The target is the dihydrolipoyllysine-residue acetyltransferase component of a bacterial pyruvate dehydrogenase complex.

Target sequence: MKVEVLLPQWGMGMSEGTITSWLKKVGDRVQEDEPLAEIEAEKATQELESPAAGTLAEILVEEGQETKVRTVIAIIETD

Starting nanobody, numbered sequentially along the chain: QVQLVESGGGSVQAGGSLRLSCAASGRPVSKLIMAWFRQAPGKERENVAVIFIIGDSTYYAESVKGRFTISRDNAKNTVYLQMNSLKPEDTAVYYCAAVRPDLYLNYGAGVFTYWGQGTQVTVSS

Modelled complex:
Amino acid sequence: MKVEVLLPQWGMGMSEGTITSWLKKVGDRVQEDEPLAEIEAEKATQELESPAAGTLAEILVEEGQETKVRTVIAIIETD
Amino acid sequence: QVQLVESGGGSVQAGGSLRLSCAASGRPVSKLIMAWFRQAPGKERENVAVIFIIGDSTYYAESVKGRFTISRDNAKNTVYLQMNSLKPEDTAVYYCAAVRPDLYLNYGAGVFTYWGQGTQVTVSS
């Protein structure tokens, strides 16, 4: 089963964020709430946490790329 | 699993103040987008206030802006709604709600996944 990882809206006026680093690579096992990436938004750094346990199957957005909130940025394959 | 329990509702005269509390368990309120909704008899449930994660930034419905304040106490895992200058039209059942940031789409009720049981607020003229 594939779970889409979206760029969350962490702030009221947040429209975009920049992935500053991926903390996991394709093929890594992850748990729910495990940090996947660091994201800069509204001059703050947030850790993007996995919405599900599984395998990080795809990374869709490169580091340094500004991305709109709710864009699919990664795929988790569960079970 | 997130559980939310509201308290602090009651009856006040117009112009009065109340503070509602929403105690959360199961997940830190610092990792949730938290909100207050209200529902008056015969009306749809409406968003009153939202508190986000970055900088505790907030959204308020126009009808309450300047009178209501949402706040968060991470140490007590509790969110508050301070309601000042209350009017009879503020009479409603008030609900605490929460959603994970990765699921937040808008301030509408259908977005929020966790709900409290509600607390009655009655404002008499």
């Amino acid at each position: 089963m594939k779970v889409e990882v979206l760029l969350p809206q962490w702030g009221m006026g947040m429209s975009e964020g920049t992935i500053t680093s991926w903390l996991k690579k394709v093929g890594d096992r992850v748990q729910e709430d495990e940090p996947l990436a660091e994201i800069e938004a509204e001059k703050a750094t947030q850790e993007l946490e996995s919405p599900a346990a599984g395998t990080l199957a795809e990374i869709l957005v490169e580091e340094g790329q500004e991305t709109k909130v709710r864009t699919v940025i990664a795929i988790i394959e569960t079970d | 699993q997130v559980q939310l329990v509201e308290s602090g509702g009651g009856s006040v005269q117009a112009g009065g103040s109340l503070r509602l509390s929403c105690a959360a368990s199961g997940r830190p309120v610092s990792k949730l987008i938290m909100a207050w909704f209200r529902q008056a008899p015969g009306k749809e449930r409406e968003n009153v206030a939202v508190i986000f994660i970055i900088g505790d930034s907030t959204y308020y419905a126009e009808s309450v802006k300047g009178r209501f304040t949402i706040s968060r106490d991470n140490a007590k895992n509790t969110v508050y709604l301070q309601m000042n200058s209350l009017k009879p039209e503020d009479t409603a059942v008030y609900y605490c709600a929460a959603v994970r940031p990765d699921l937040y789409l808008n301030y509408g009720a259908g977005v929020f996944t966790y709900w409290g049981q509600g607390t009655q607020v009655t404002v008499s003229s």

All structures and binding outcomes here come from computation, and none has been measured.

The first variant changes the nanobody's arginine 100 to proline and asparagine 106 to alanine, both in CDR3, and is predicted to impair binding. Arg100 forms salt bridges with the target's Glu32 and Asp33, whereas Asn106 has no consistent contact. Proline cannot pair with those acids, which makes it the likelier cause. However, the variant cannot be placed reliably on the target, so its new contacts are unknown.

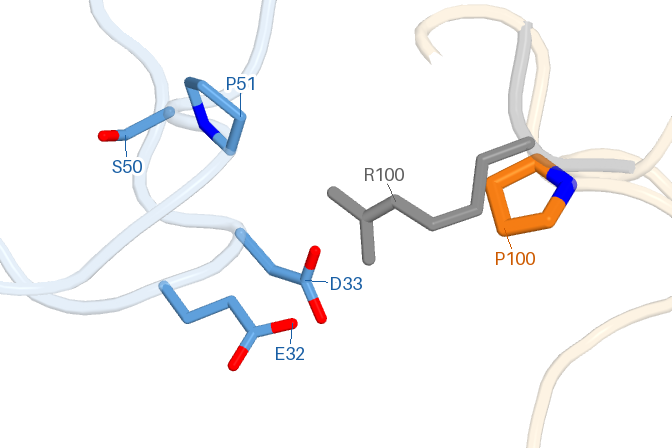
Arginine 100 to proline near Glu32 and Asp33, with the old side chain gray, the new one orange and target residues blue. Only one of the repeated predictions is pictured each time, with dashes for its possible hydrogen bonds; the text goes by what most predictions agree on, which may be fewer bonds.

With phenylalanine 52 to histidine in CDR2 and aspartate 102 to tyrosine in CDR3, predicted affinity falls sharply. Phe52 lies against the target's Trp10, Gly11 and Met12, while Asp102 only grazes its Pro8 and Pro51. A smaller, more polar ring may suit that greasy loop poorly, but the modelled complex is again too uncertain to interpret, and either substitution could be responsible.

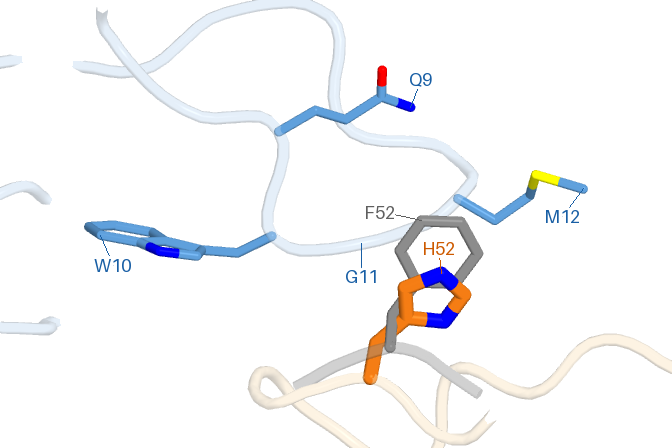
Phenylalanine 52 to histidine, beside target residues Gln9 to Met12.

Changing isoleucine 53 to proline and threonine 58 to arginine, both in CDR2, is predicted to impair binding. Ile53 rests on the target's Trp10 and shares a backbone hydrogen bond with it; Thr58 merely brushes the target's Met12. Proline has no amide hydrogen to donate and restricts the backbone, so it could disturb this pairing. No dependable structure emerges to check that idea.

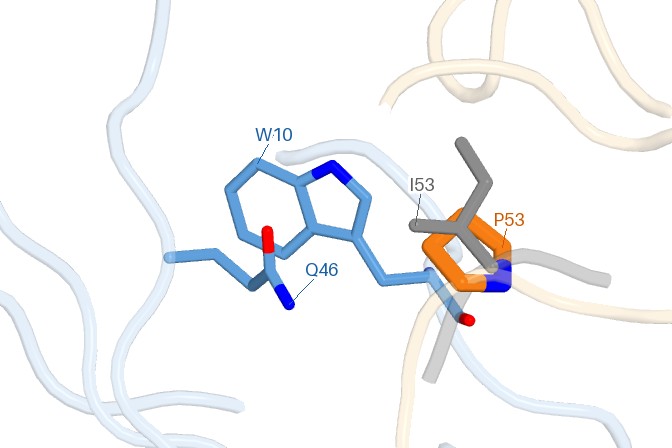
Isoleucine 53 to proline, with the target's Trp10 and Gln46.

Threonine 58 to alanine, on its own, is predicted to improve binding. Alanine makes the same marginal contact with the target's Met12, but the nanobody's Ile54 now also reaches the target's Glu42. The benefit is probably indirect, with the smaller side chain perhaps letting CDR2 settle differently. This variant becomes the current lead, and Ala58 is carried forward.

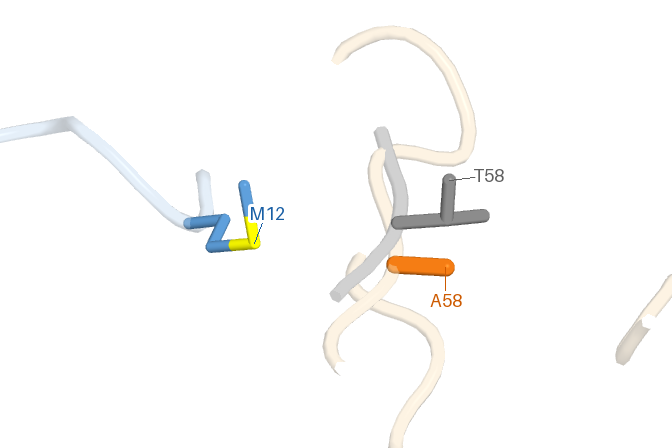
Threonine 58 to alanine, near the target's Met12.

Predicted affinity falls with isoleucine 33 to leucine in CDR1. The faint contact between Ile33 and the target's Gln9 disappears, and in CDR3 Leu105 loses a backbone-mediated hydrogen bond to the target's Arg70. The two side chains differ only in branching, so isoleucine's shape may help support the neighbouring loop. Even a conservative substitution at a peripheral position can matter.

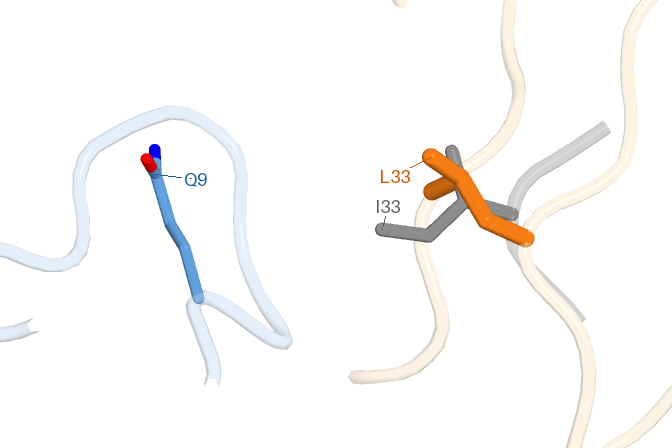
Isoleucine 33 to leucine, near the target's Gln9.

Isoleucine 53 to proline, now paired with serine 57 to threonine in CDR2, is predicted to impair binding. Thr57 preserves serine's hydrogen bond to the backbone of the target's Met12. Pro53 still sits against the target's Trp10, but the backbone hydrogen bond between them is gone. That loss is a plausible cause and fits the earlier Pro53 variant, although neither tests proline alone.

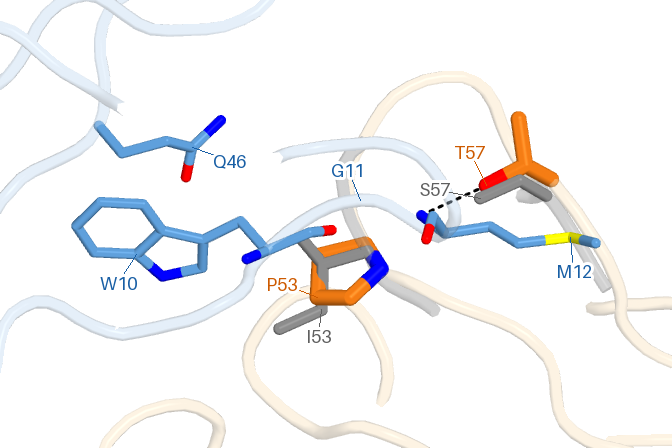
Serine 57 to threonine and isoleucine 53 to proline, with the target's Trp10, Gly11, Met12 and Gln46.

Two CDR3 substitutions, aspartate 102 to glutamine and leucine 105 to glutamate, are together predicted to improve binding. Asp102 only skims the target's Leu6, Pro8 and Pro51. The longer, neutral glutamine nestles against Leu6 and Pro51 and hydrogen-bonds to the Leu6 backbone. Glu105 replaces leucine's backbone-mediated hydrogen bond to the target's Arg70 with side-chain packing and a salt bridge. Both make chemical sense, since one removes a charge from a nonpolar patch and the other puts an acid beside a base, but their contributions cannot be separated. Both join the current lead.

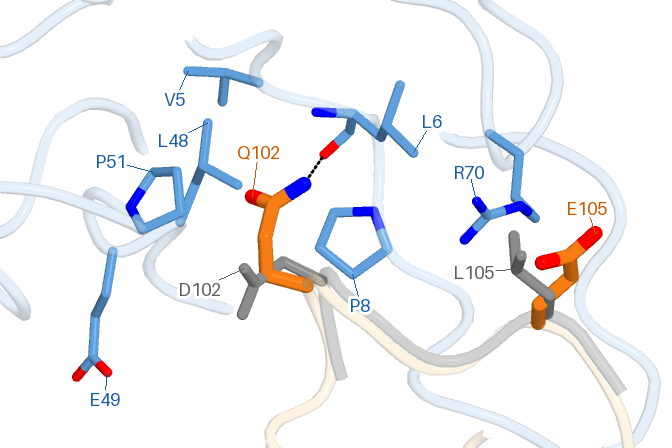
Aspartate 102 to glutamine and leucine 105 to glutamate, with target residues including Leu6, Pro51 and Arg70.

With lysine 31 to arginine in CDR1 and leucine 103 to tyrosine in CDR3, predicted affinity rises. Arg31 keeps the salt bridge that lysine makes with the target's Glu49. Tyr103, like leucine, lightly touches the target's Arg70, and it also just reaches Pro51. Arginine's broad charged group may engage the acid more favorably, but these small contact changes do not really explain the gain. The current lead takes on both substitutions.

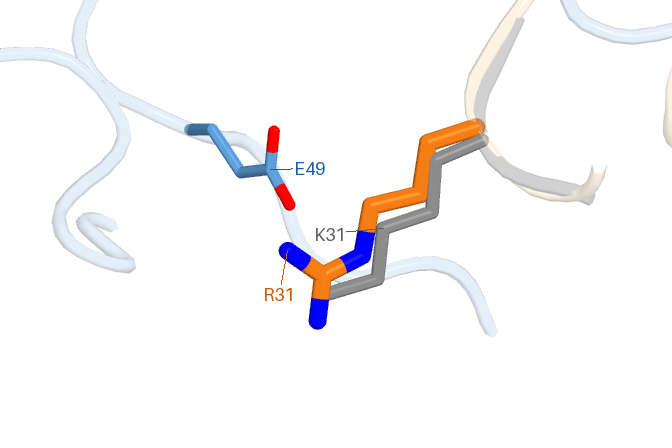
Lysine 31 to arginine, beside the target's Glu49.

Arginine 100 to tyrosine in CDR3 is predicted to impair binding severely. Tyrosine still reaches the target's Glu32 and Asp33, but neutral hydrogen bonds replace the salt bridges. The interface also shifts: the nanobody's Arg31 and Pro101 gain contacts, while its Phe52 leaves the target's Trp10 and its Ile54 leaves Ala41 and Glu42. This single substitution, consistent with the Pro100 variant, suggests that the acidic pair needs a positive partner.

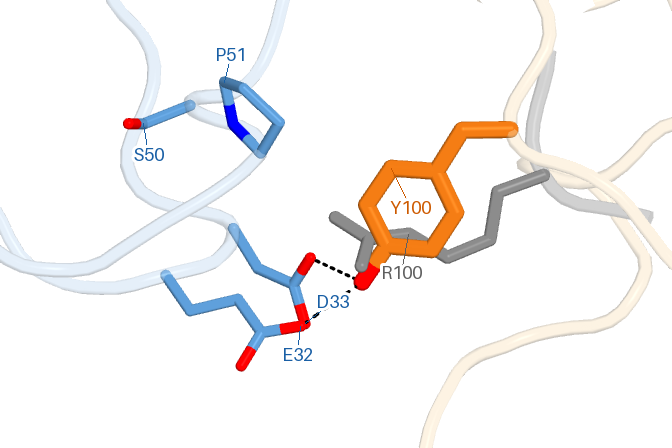
Arginine 100 to tyrosine, with the target's Glu32, Asp33, Ser50 and Pro51.

Predicted affinity falls steeply when isoleucine 33 to tyrosine in CDR1 accompanies phenylalanine 52 to tryptophan in CDR2. Tyr33 turns a faint contact with the target's Gln9 into packing and a hydrogen bond to its backbone. Trp52 also meets Gln9 and keeps Gly11 and Met12, but lacks phenylalanine's contact with Trp10. The nanobody's Ile54 loses the target's Glu42 and Ala44, and its Ser57 loses the bond to Met12. Two larger rings may crowd CDR2 out of position, outweighing the contacts gained here and elsewhere.

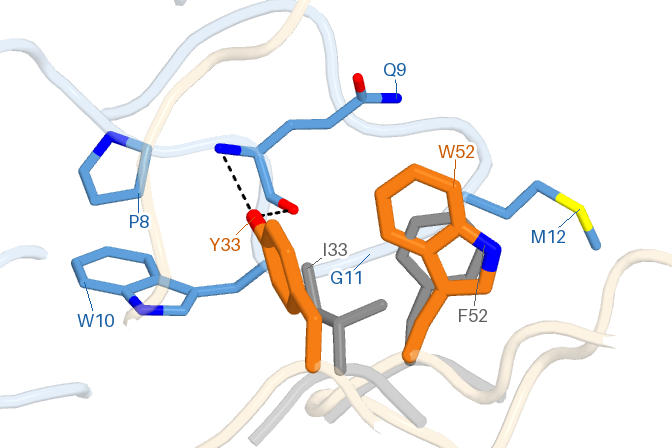
Phenylalanine 52 to tryptophan and isoleucine 33 to tyrosine, along target residues Pro8 to Met12.

Tyrosine 59 to leucine in CDR2, combined with tyrosine 103 to tryptophan in CDR3, is predicted to impair binding greatly. Both new residues make closer contact than the tyrosines do, Leu59 with the target's Met12 and Trp103 with its Pro51. Yet the nanobody's Phe52 again parts from the target's Trp10. Extra packing at the margins may be poor compensation for disturbing that aromatic contact.

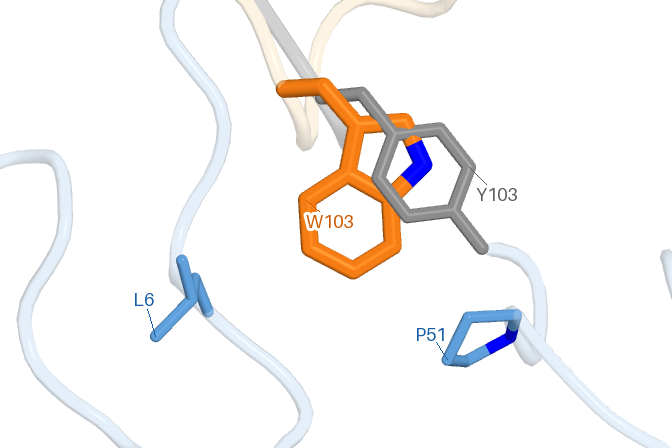
Tyrosine 103 to tryptophan, with the target's Leu6 and Pro51.

A large fall in predicted affinity follows proline 101 to leucine and tyrosine 104 to aspartate, both in CDR3. Pro101 rests on the target's Trp10, whereas leucine meets Pro8 instead. Asp104 forms a salt bridge with the target's Arg70 but gives up tyrosine's packing against Gln9 and its backbone-mediated bond to Arg70. Residues 102 and 103 of the nanobody find new partners, while its Phe52 loses Trp10 and its Ser57 loses the bond to Met12. Removing a rigid proline and an aromatic ring probably reshapes the loop.

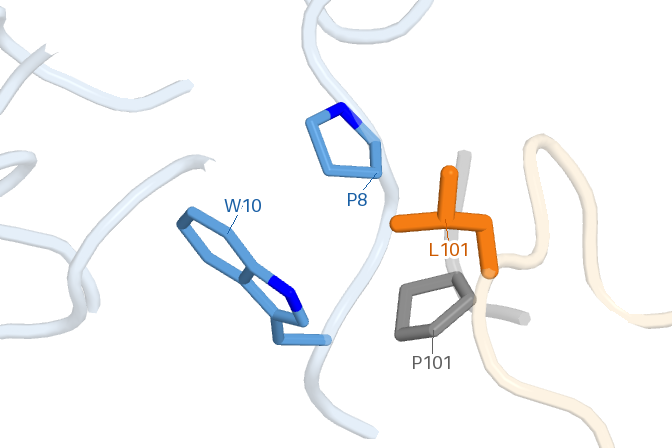
Proline 101 to leucine, with the target's Pro8 and Trp10.

Returning alanine 58 to threonine in CDR2 while changing tyrosine 104 to tryptophan in CDR3 is predicted to impair binding. Position 58 remains at the fringe of the target's Met12. Trp104 keeps the packing against the target's Gln9 but not the hydrogen bond to Arg70. The nanobody's Gln102 trades Leu6 and Pro51 for Pro8, and its Phe52 loses Trp10. Because the variant also undoes a favorable substitution, tryptophan cannot be assigned the whole loss.

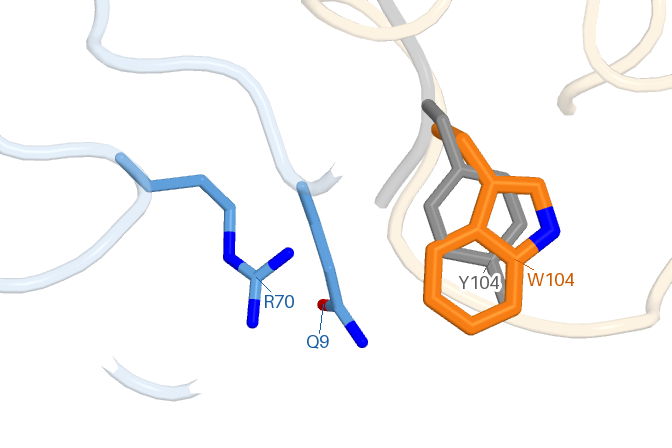
Tyrosine 104 to tryptophan, with the target's Gln9 and Arg70.

Predicted affinity falls far with arginine 31 to leucine in CDR1 and tyrosine 59 to asparagine in CDR2. Leucine cannot form arginine's salt bridge and hardly reaches the target's Glu49. Asn59 sits closer than tyrosine to the target's Met12, and the nanobody's Gln102 shifts from Leu6 to Pro8. The missing charge pair is a likely contributor, though position 59 may share responsibility.

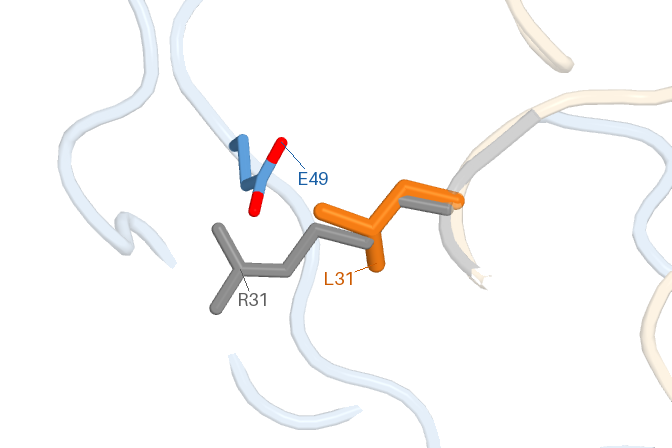
Arginine 31 to leucine, beside the target's Glu49.

Tyrosine 59 to valine in CDR2 and tyrosine 107 to tryptophan in CDR3 are together predicted to impair binding markedly. Both tyrosines only brush the target's Met12. Val59 and the neighbouring Ser57 now press against it, while Trp107 makes no lasting contact, and the nanobody's Tyr104 loses its bond to the target's Arg70. These changes seem too modest to explain so large a drop; the tyrosines may have a role in supporting the loops.

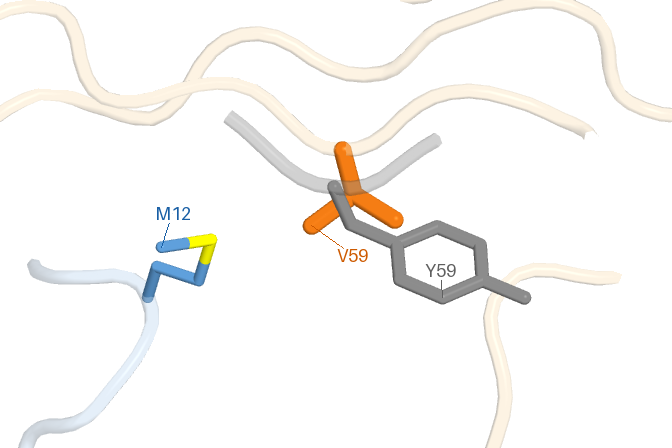
Tyrosine 59 to valine, near the target's Met12.

With tyrosine 59 to isoleucine in CDR2 and glutamine 102 to tyrosine in CDR3, predicted affinity falls heavily. Ile59 moves against the target's Met12. Tyr102 keeps the target's Pro51 and hydrogen-bonds to Asp33 and the Ser50 backbone, but lacks glutamine's contact with Leu6. Despite other gains, the nanobody's Ile54 loses Ala41 and Gln46, and its Tyr104 loses Gln9. The bulky ring may displace the binder. Every replacement of Tyr59 also accompanies a large predicted loss, although always with a second substitution.

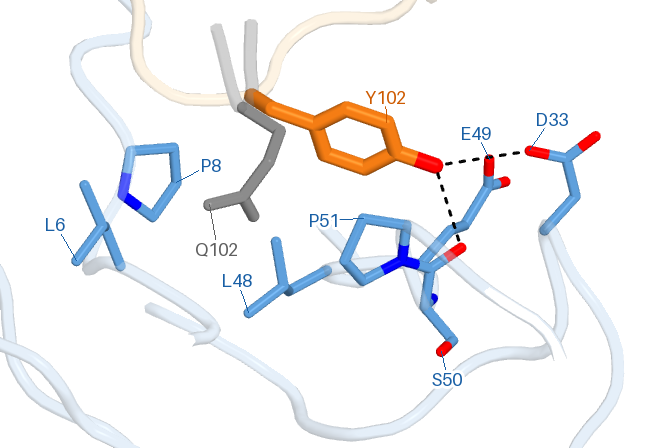
Glutamine 102 to tyrosine, with target residues including Leu6, Asp33, Ser50 and Pro51.

The best design overall carries five substitutions: lysine 31 to arginine, threonine 58 to alanine, aspartate 102 to glutamine, leucine 103 to tyrosine and leucine 105 to glutamate. Its predicted binding is far better than that of the starting nanobody, and its interface is modelled with confidence.

Final sequence: QVQLVESGGGSVQAGGSLRLSCAASGRPVSRLIMAWFRQAPGKERENVAVIFIIGDSAYYAESVKGRFTISRDNAKNTVYLQMNSLKPEDTAVYYCAAVRPQYYENYGAGVFTYWGQGTQVTVSS

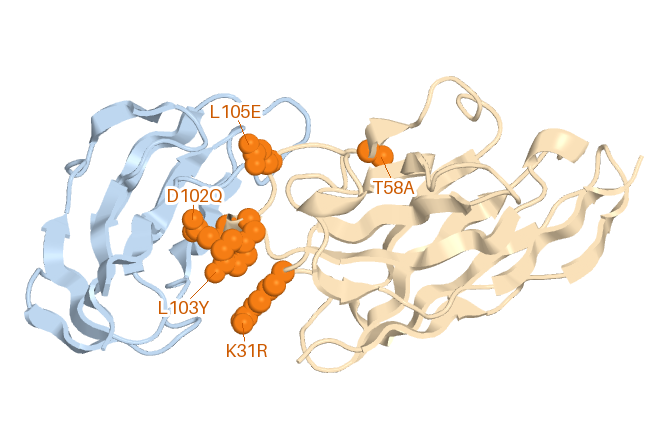
The final complex, with the target pale blue, the nanobody pale orange and the substituted side chains as orange spheres.

The predictions favor a binder that closely grips the target loop from Gln9 to Met12. Nonpolar side chains at nanobody positions 52, 53, 54 and 101 gather around Trp10, the backbones of 53 and 54 hydrogen-bond to it, and a small hydroxyl at 57 engages the Met12 backbone. Tyr104 covers the target's Gln9, and Ile54 extends to its Ala41, Glu42, Ala44 and Gln46.

Around this core, the predictions favor positive charges for the target's acids: Arg100 for Glu32 and Asp33, Arg27 for Asp33, and Arg31 for Glu49. They also favor neutral Gln102 against the target's Leu6 and Pro51, Glu105 beside its Arg70, alanine at 58, and keeping Ile33 and probably Tyr59. They argue against removing the charge at 100 or 31, placing proline at 53, and introducing larger rings at 52, 102 or 104, though much of that evidence comes from paired substitutions. New contacts count for little in these models when the grip on Trp10 loosens.